Scientist: The target is a MerR family DNA-binding transcriptional regulator from Actinomycetes. Its sequence is: MRIGELAEATGVSSRSLRYYEEHGLIRSERTSGGWRDFDPSMVDRVVMIQHLFAAGLGSSTIDQVLPCLDATPEERNGEMERLFAEQAERLAAKQRDIERERETLQALRRETALPRVTP

The starting design is an 82-residue minibinder: GNEEIFRIVLSVLEGKDLSQLEQIQADLTRDLNKDVVAKKFDVDPESDFQDLYIYFIDDDDRERLVIVSFDENGEVLGLDIY

The two are predicted to dock like this:
């Protein structure tokens, strides 16, 4: 399929698909006319890449983990698991920060309810 | 947020072309207040598109990627923020 068809099938822009190909995350073959031809199996692979970005993984992390997702569990290593655990901890820390910000705002609201002394 | 990134990127790119890559990177670094790496990518010799990749680390310590595409006239066709 052509890059425009892959974009339509996945909801991913052609510029993002070009980026994915440049980084070896997806593959195409060139036709005699020089345009890209993607195997239909690339639809599921692009959807997986989208899920990894949606989970907040950076491009450098995705470059490291995506090839390992094709491996059997016995072939995987602790580095991939470590990268996922790091992202999970980052998300947990962000949630704690949001709660702390909410608590700070509530404390400020209590302070603004007190009488003020003006010079 | 993504709205501020979008606004800053479009503002920096207005009136510039990709021969000014070093100036674009400097202006993005200033306006995003982050260490920005900007790279140009020629899609292929049979395509009219050029892509600009913009990398930085945001306030949440997250790797951000902005991908901008340009047409043959140097106009921005679109951008995605990751």
């Amino acid at each position: 399929m052509r890059i425009g068809e892959l974009a339509e099938a996945t909801g991913v822009s052609s510029r993002s698909l070009r980026y994915y190909e440049e980084h070896g995350l997806i593959r195409s073959e060139r036709t005699s006319g020089g345009w890209r031809d993607f195997d239909p199996s690339m639809v599921d692979r692009v959807v997986m890449i989208q899920h990894l970005f949606a989970a907040g993984l950076g491009s450098s992390t995705i470059d490291q983990v995506l090839p390992c997702l094709d491996a059997t569990p016995e072939e995987r290593n602790g580095e991939m698991e470590r990268l996922f655990a790091e992202q999970a901890e980052r998300l947990a820390a962000k949630q704690r920060d949001i709660e702390r910000e909410r608590e700070t705002l509530q404390a400020l609201r209590r302070e603004t309810a007190l009488p003020r002394v003006t010079p | 947020g993504n709205e501020e990134i979008f606004r800053i990127v479009l503002s920096v790119l207005e009136g510039k072309d990709l021969s000014q890559l070093e100036q674009i990177q400097a202006d993005l670094t200033r306006d995003l207040n982050k260490d920005v790496v900007a790279k140009k990518f020629d899609v292929d010799p049979e395509s009219d598109f050029q892509d600009l990749y913009i990398y930085f680390i945001d306030d949440d310590d997250r790797e951000r990627l902005v991908i901008v595409s340009f047409d043959e006239n140097g106009e921005v066709l679109g951008l995605d923020i990751y």

Where do they meet?

Colleague: The binder's strands and loops lie against a mostly helical site bearing arginines, serines and tyrosines. Every structure and outcome here is computed, with nothing measured in a lab. Each candidate modifies the incumbent, the best design so far, and its mutations carry forward only if it ranks higher.

Scientist: What does F49R/D60Q/D80W do?

Colleague: Binder Phe49 rests against target Arg18, and Asp60 pairs with target Lys94. Binder Asp80 hydrogen-bonds to target Ser13 and Ser16 and forms a salt bridge with Arg15. The candidate ranks far lower, with no reliable placement. Removing two salt bridges while adding positive charge near an arginine may explain that.

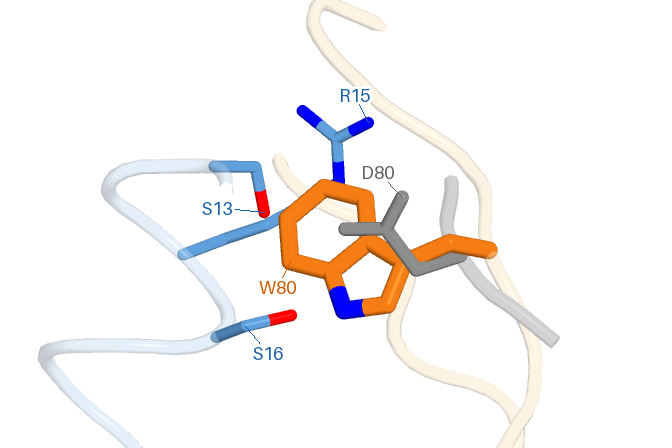
D80W is overlaid on the earlier pose, with the old side chain gray, the new one orange, and target Ser13, Arg15 and Ser16 blue. These views use one predicted model apiece and draw its polar contacts as dashes; only those that persist from model to model count as bonds in the text.

Scientist: And I67A/L79D?

Colleague: Ile67, on the binder's third strand, touches target Arg15, Ser16 and Tyr19, while binder Leu79 makes a backbone hydrogen bond to that arginine. This pair underperforms badly in silico, leaving the complex uncertain. Alanine probably fills too little space, though the aspartate could also contribute.

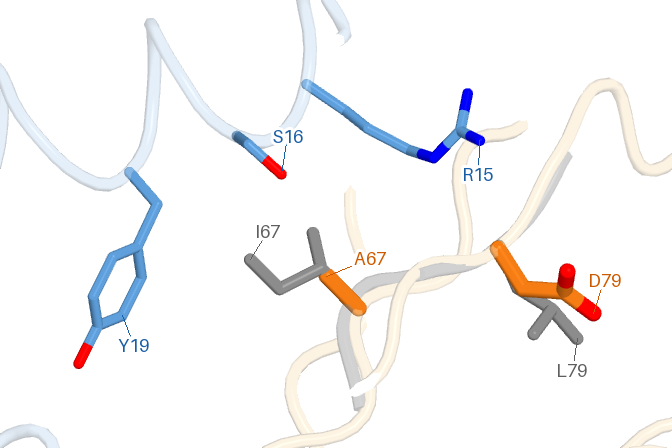
I67A/L79D is overlaid on the earlier pose beside target Arg15, Ser16 and Tyr19.

Scientist: What about Y53Q/Y82F?

Colleague: Binder Tyr53 lies against target Tyr19. Binder Tyr82 hydrogen-bonds to target Ser16 and Tyr20 and touches target Phe53. The ranking falls sharply, and no dependable pose emerges. Losing either the first tyrosine's ring or the second's hydroxyl could be responsible.

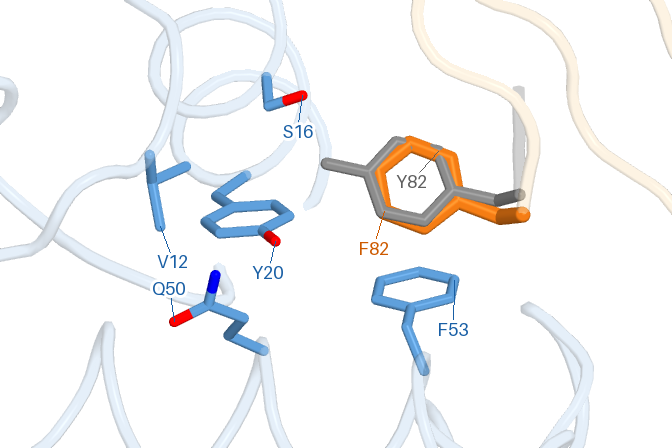
Y82F is shown with target Ser16, Tyr20 and Phe53.

Scientist: How does T29N/E46D/Y82F fare?

Colleague: Binder Thr29 and Glu46, unlike Tyr82, have no consistent target partners. This also ranks far lower and cannot be placed reliably. Suspicion falls on the missing hydroxyl, although Y82F is not tested alone.

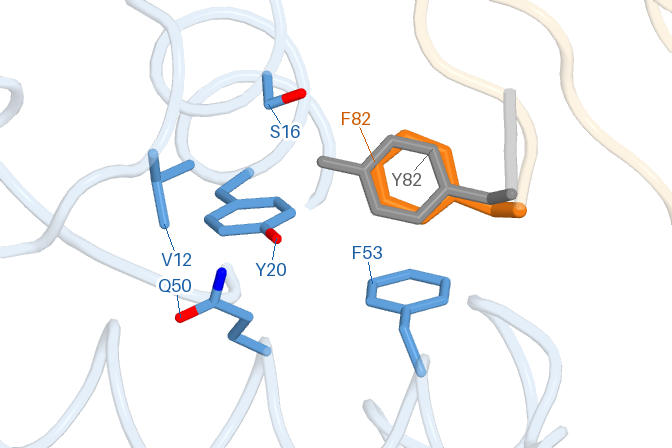
Y82F appears among target Val12, Ser16, Tyr20, Gln50 and Phe53.

Scientist: And F41N/Y53M/I67Q?

Colleague: Binder Phe41 touches target Glu22, while Tyr53 and Ile67 both meet target Tyr19. The candidate underperforms heavily in silico, without a convincing pose. Exchanging a ring and a branched hydrocarbon for flexible side chains, one polar, plausibly spoils the fit around that target tyrosine.

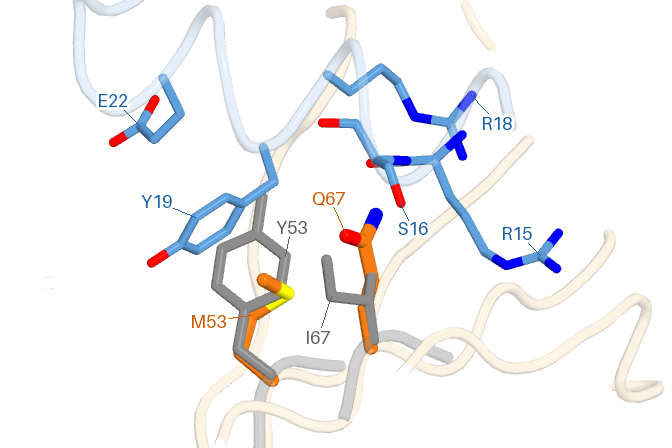
I67Q/Y53M is overlaid on the earlier pose near target Arg15, Tyr19 and Glu22.

Scientist: What happens with F6E/F49E?

Colleague: Phe6, in the binder's first helix, has no steady contact, and loop residue Phe49 leans on target Arg18. This ranks higher and becomes the incumbent. Neither glutamate finds a lasting partner, though binder Ser69 gains a hydrogen bond to target Arg15. Extra negative charge may suit this arginine-rich site, but direct contacts explain little.

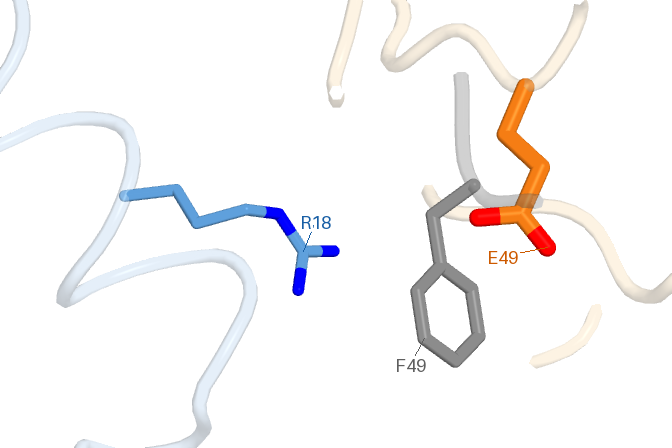
F49E is shown beside target Arg18.

Scientist: How about S69W/L79Q/Y82Q?

Colleague: Binder Ser69 and Leu79 both bond to target Arg15, and Tyr82 meets target Ser16, Tyr20 and Phe53. The result ranks far below the incumbent. Binder Gln82 keeps the tyrosine's hydrogen bonds and adds one to target Gln50. However, target Arg15 loses both of those binder bonds and its salt bridge to Asp80, pairing instead with binder Glu49 and Asp51, the latter leaving target Arg18. The bulky tryptophan may be displacing Arg15.

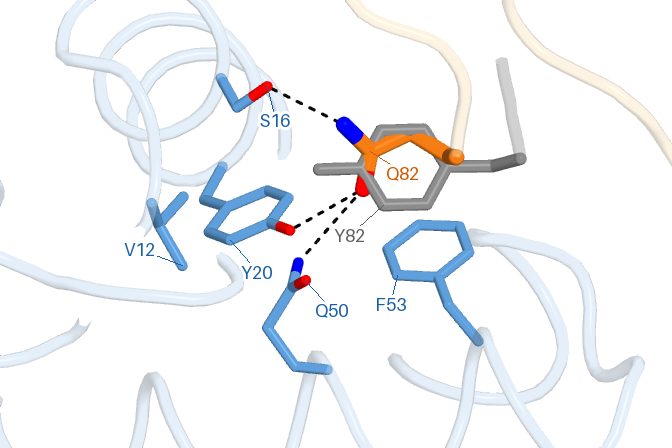
Y82Q is shown with target Ser16, Tyr20, Gln50 and Phe53.

Scientist: And E63R/D80S/Y82F?

Colleague: Binder Glu63 touches target Gly58 and bonds to target Ser60, while Asp80 and Tyr82 share target Ser16. The candidate ranks much lower, with its placement unresolved. Losing two acids and the tyrosine hydroxyl probably strips away too much polar pairing.

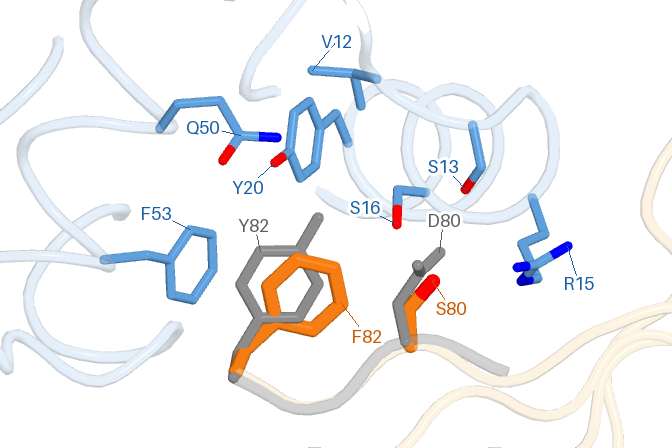
Y82F/D80S is overlaid on the earlier pose near target Ser13, Arg15, Ser16 and Tyr20.

Scientist: What comes of F41T/V43W/Y82W?

Colleague: Binder Phe41 and Val43 touch target Glu22 and Arg18 respectively, and Tyr82 bonds to target Ser16 and Tyr20. This outperforms the incumbent in silico and replaces it. Binder Trp82 keeps the Ser16 bond and lies against target Gln50 and Phe53, so the Tyr20 bond appears dispensable. Binder Thr41 and Trp43 make little contact, but nearby Asp44 and Glu46 gain salt bridges to target Arg36 and Arg2 respectively. A repositioned loop may supply the benefit.

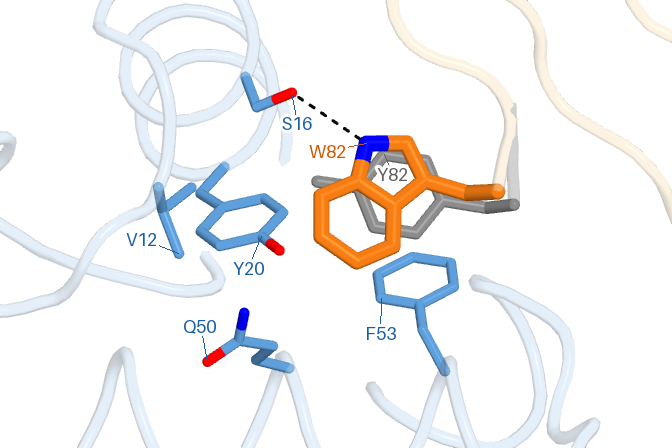
Y82W is shown with target Ser16, Tyr20, Gln50 and Phe53.

Scientist: And D44E/I67L/D80E?

Colleague: Binder Asp44 meets target Arg18 and Arg36, while Ile67 and Asp80 converge on target Arg15 and Ser16. The ranking drops steeply. All three replacements keep their partners, so their contacts don't explain it. Binder Ser47 and Glu49 lose contacts with target Arg18, suggesting that longer acids or altered branching shift the fit.

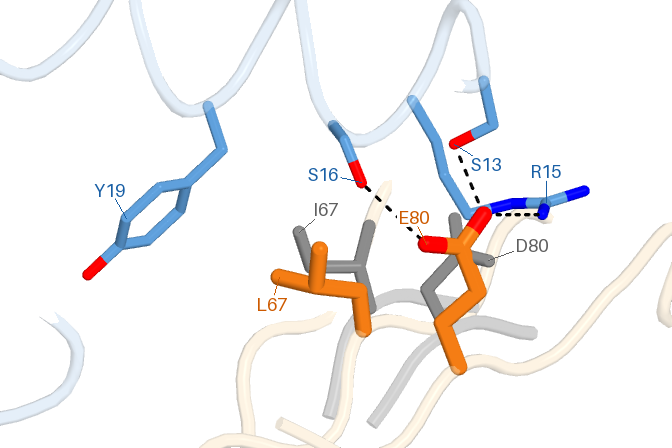
D80E/I67L is shown with target Ser13, Arg15, Ser16 and Tyr19.

Scientist: Where does E63Y/L77W/W82V land?

Colleague: Binder Glu63 bonds to target Ser60, Leu77 grazes target Arg15, and Trp82 meets target Ser16, Gln50 and Phe53. It ranks lower. Binder Tyr63 loses the serine bond, Trp77 stays marginal, and Val82 reaches only target Phe53. The lost bonds and smaller side chain at 82 likely outweigh hydrogen bonds gained elsewhere.

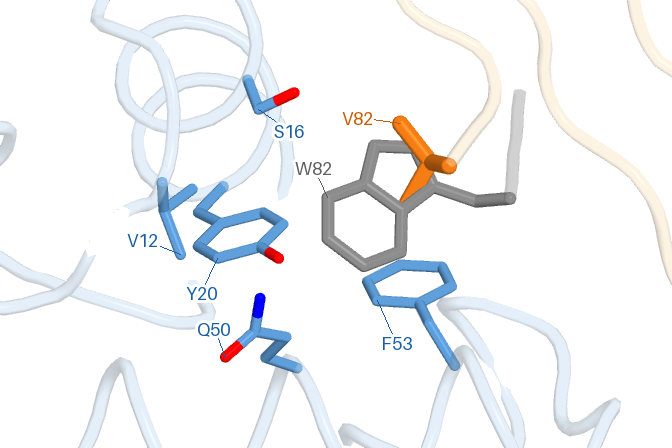
W82V is shown with target Ser16, Gln50 and Phe53.

Scientist: What about Y53W/I67E/L79W?

Colleague: Binder Tyr53 now touches target Tyr19 and His23 and bonds to Glu22. Binder Ile67 also meets Tyr19, and Leu79 only brushes target Arg15. This underperforms severely in silico, yielding no trustworthy arrangement. Burying a charge at 67 could be costly, as could crowding by the tryptophans.

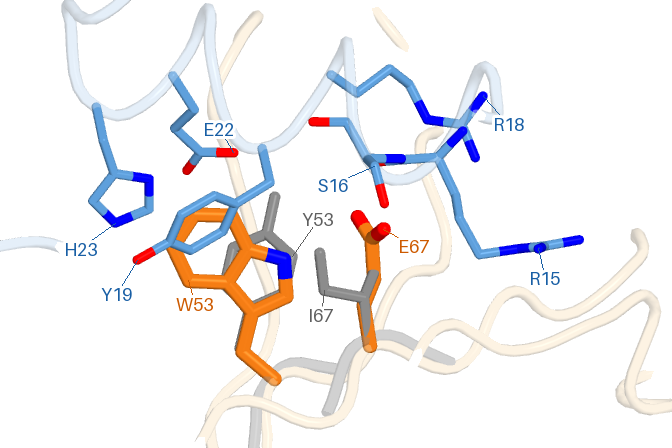
Y53W/I67E is overlaid on the earlier pose near target Arg15, Tyr19, Glu22 and His23.

Scientist: And S69D/D80W?

Colleague: Binder Ser69 and Asp80 both hold target Arg15, with Asp80 also bonding to target Ser13 and Ser16. The pair ranks far lower, and its docking is uncertain. An acid at 69 apparently cannot make up for the one that tryptophan replaces, and may do harm itself.

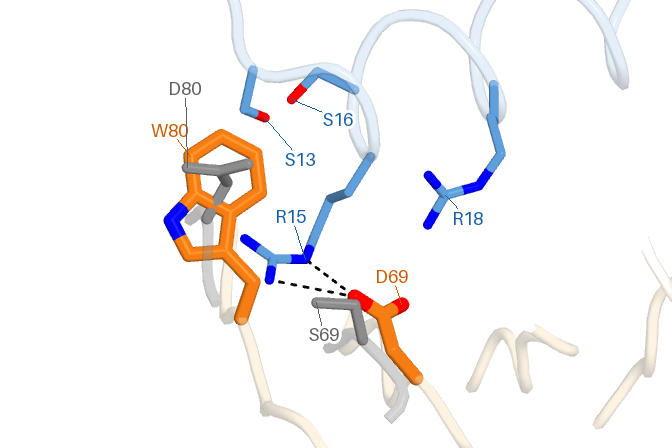
D80W/S69D is shown with target Ser13, Arg15, Ser16 and Arg18.

Scientist: How does E49R/E63I/L79M do?

Colleague: In this incumbent, binder Glu49 forms a salt bridge with target Arg18, Glu63 bonds to target Ser60, and Leu79 skims target Arg15. The candidate falls far down the ranking. Binder Arg49 sits near both arginines, Ile63 merely grazes target Ser59, and Met79 stays peripheral. Charge repulsion and the lost hydrogen bond are plausible causes.

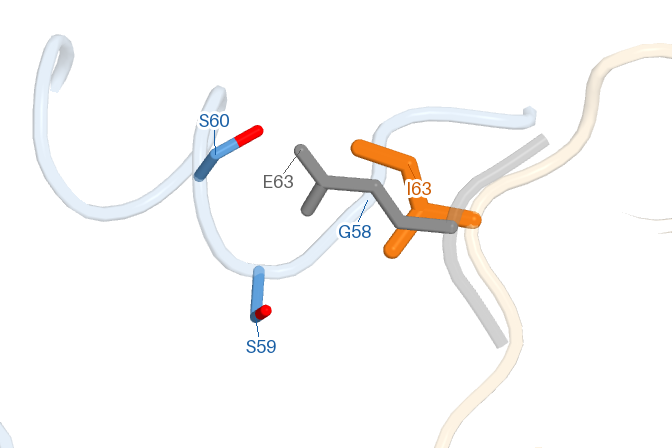
E63I is shown with target Gly58, Ser59 and Ser60.

Scientist: And R62M/W82Y?

Colleague: Binder Arg62 bonds to the backbone of target Phe53 and touches Gly56, while Trp82 bonds to target Ser16. This ranks higher, so both mutations carry forward. Binder Met62 rests against target Arg90, and Tyr82 bonds to both target Ser16 and Tyr20. Binder Tyr55 gains a bond to target His23, and Asp60 nestles against target Lys94. The restored hydroxyl may help, as may removing a positive charge near Arg90.

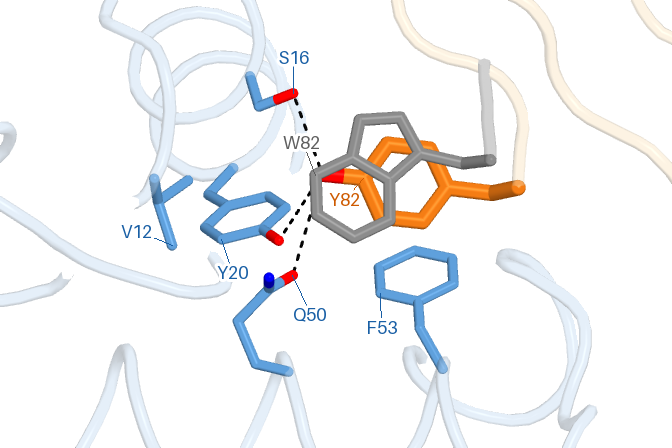
W82Y is shown with target Ser16, Tyr20 and Phe53.

Scientist: What does E46G/S47Y/D80E do?

Colleague: Binder Glu46 pairs with target Arg2 and Arg36 and touches Trp35. Binder Ser47 bonds to target Arg18, and Asp80 to target Ser13 and Ser16. The candidate underperforms by a wide margin in silico. Binder Tyr47 spreads across target Ile3, Arg18, Trp35 and Arg36, but Gly46 loses the salt bridges, and Glu80 keeps target Arg15 while dropping the serine bonds. Added surface contact seemingly cannot replace that polar network.

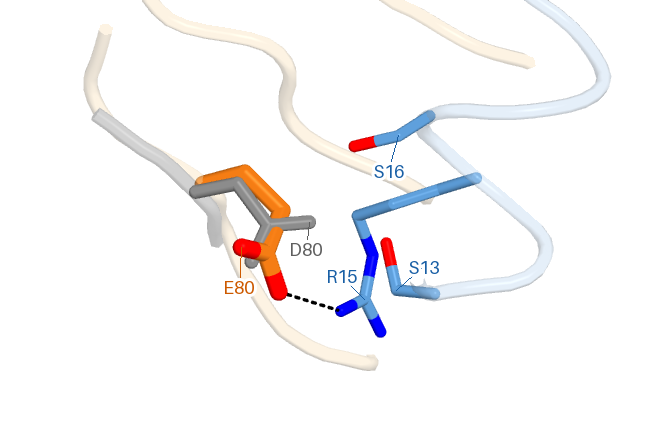
D80E is shown with target Ser13, Arg15 and Ser16.

Scientist: Which design is best overall?

Colleague: The one carrying F6E/F41T/V43W/F49E/R62M, with position 82 back at tyrosine. It ranks far higher than the start, and its predicted interface is confident. Its sequence is: GNEEIERIVLSVLEGKDLSQLEQIQADLTRDLNKDVVAKKTDWDPESDEQDLYIYFIDDDDMERLVIVSFDENGEVLGLDIY

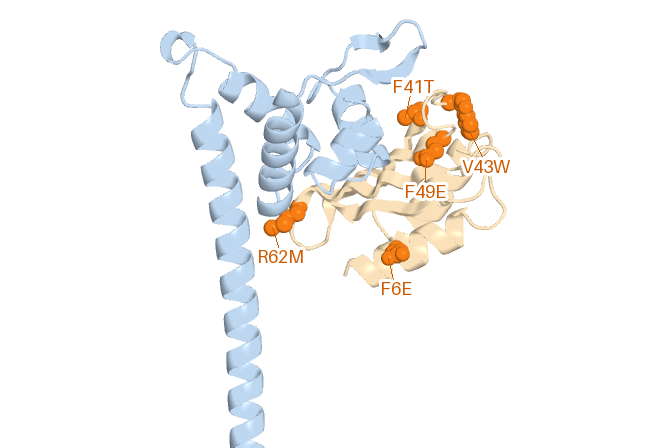
The final complex shows the target in pale blue and the binder in pale orange, with side chains that differ from the start as orange spheres.

Scientist: So what does this target want from a binder?

Colleague: The mutations come in groups, so individual roles are inferred. The predictions favor a central patch of binder Tyr53, Leu65 and Ile67, an aromatic ring and branched hydrocarbons, around target Tyr19. Beside it, they favor a short acid at binder 80 for target Ser13, Arg15 and Ser16, supported by a small serine at binder 69. Binder position 82 does best with an aromatic hydrogen-bond donor, tyrosine or tryptophan.

Around that center, they favor acids at binder 44, 46, 49 and 51, facing target Arg2, Arg18 and Arg36. Binder Asp60, Met62 and Glu63 complete the interface at target Lys94, Arg90 and Ser60 respectively. They disfavor positive charge beside the target's arginines and, on the binder, bulk at 69 or 80, small or polar residues at 67, and phenylalanine at 82. Even lengthening Asp80 to glutamate appears only in candidates that rank far lower.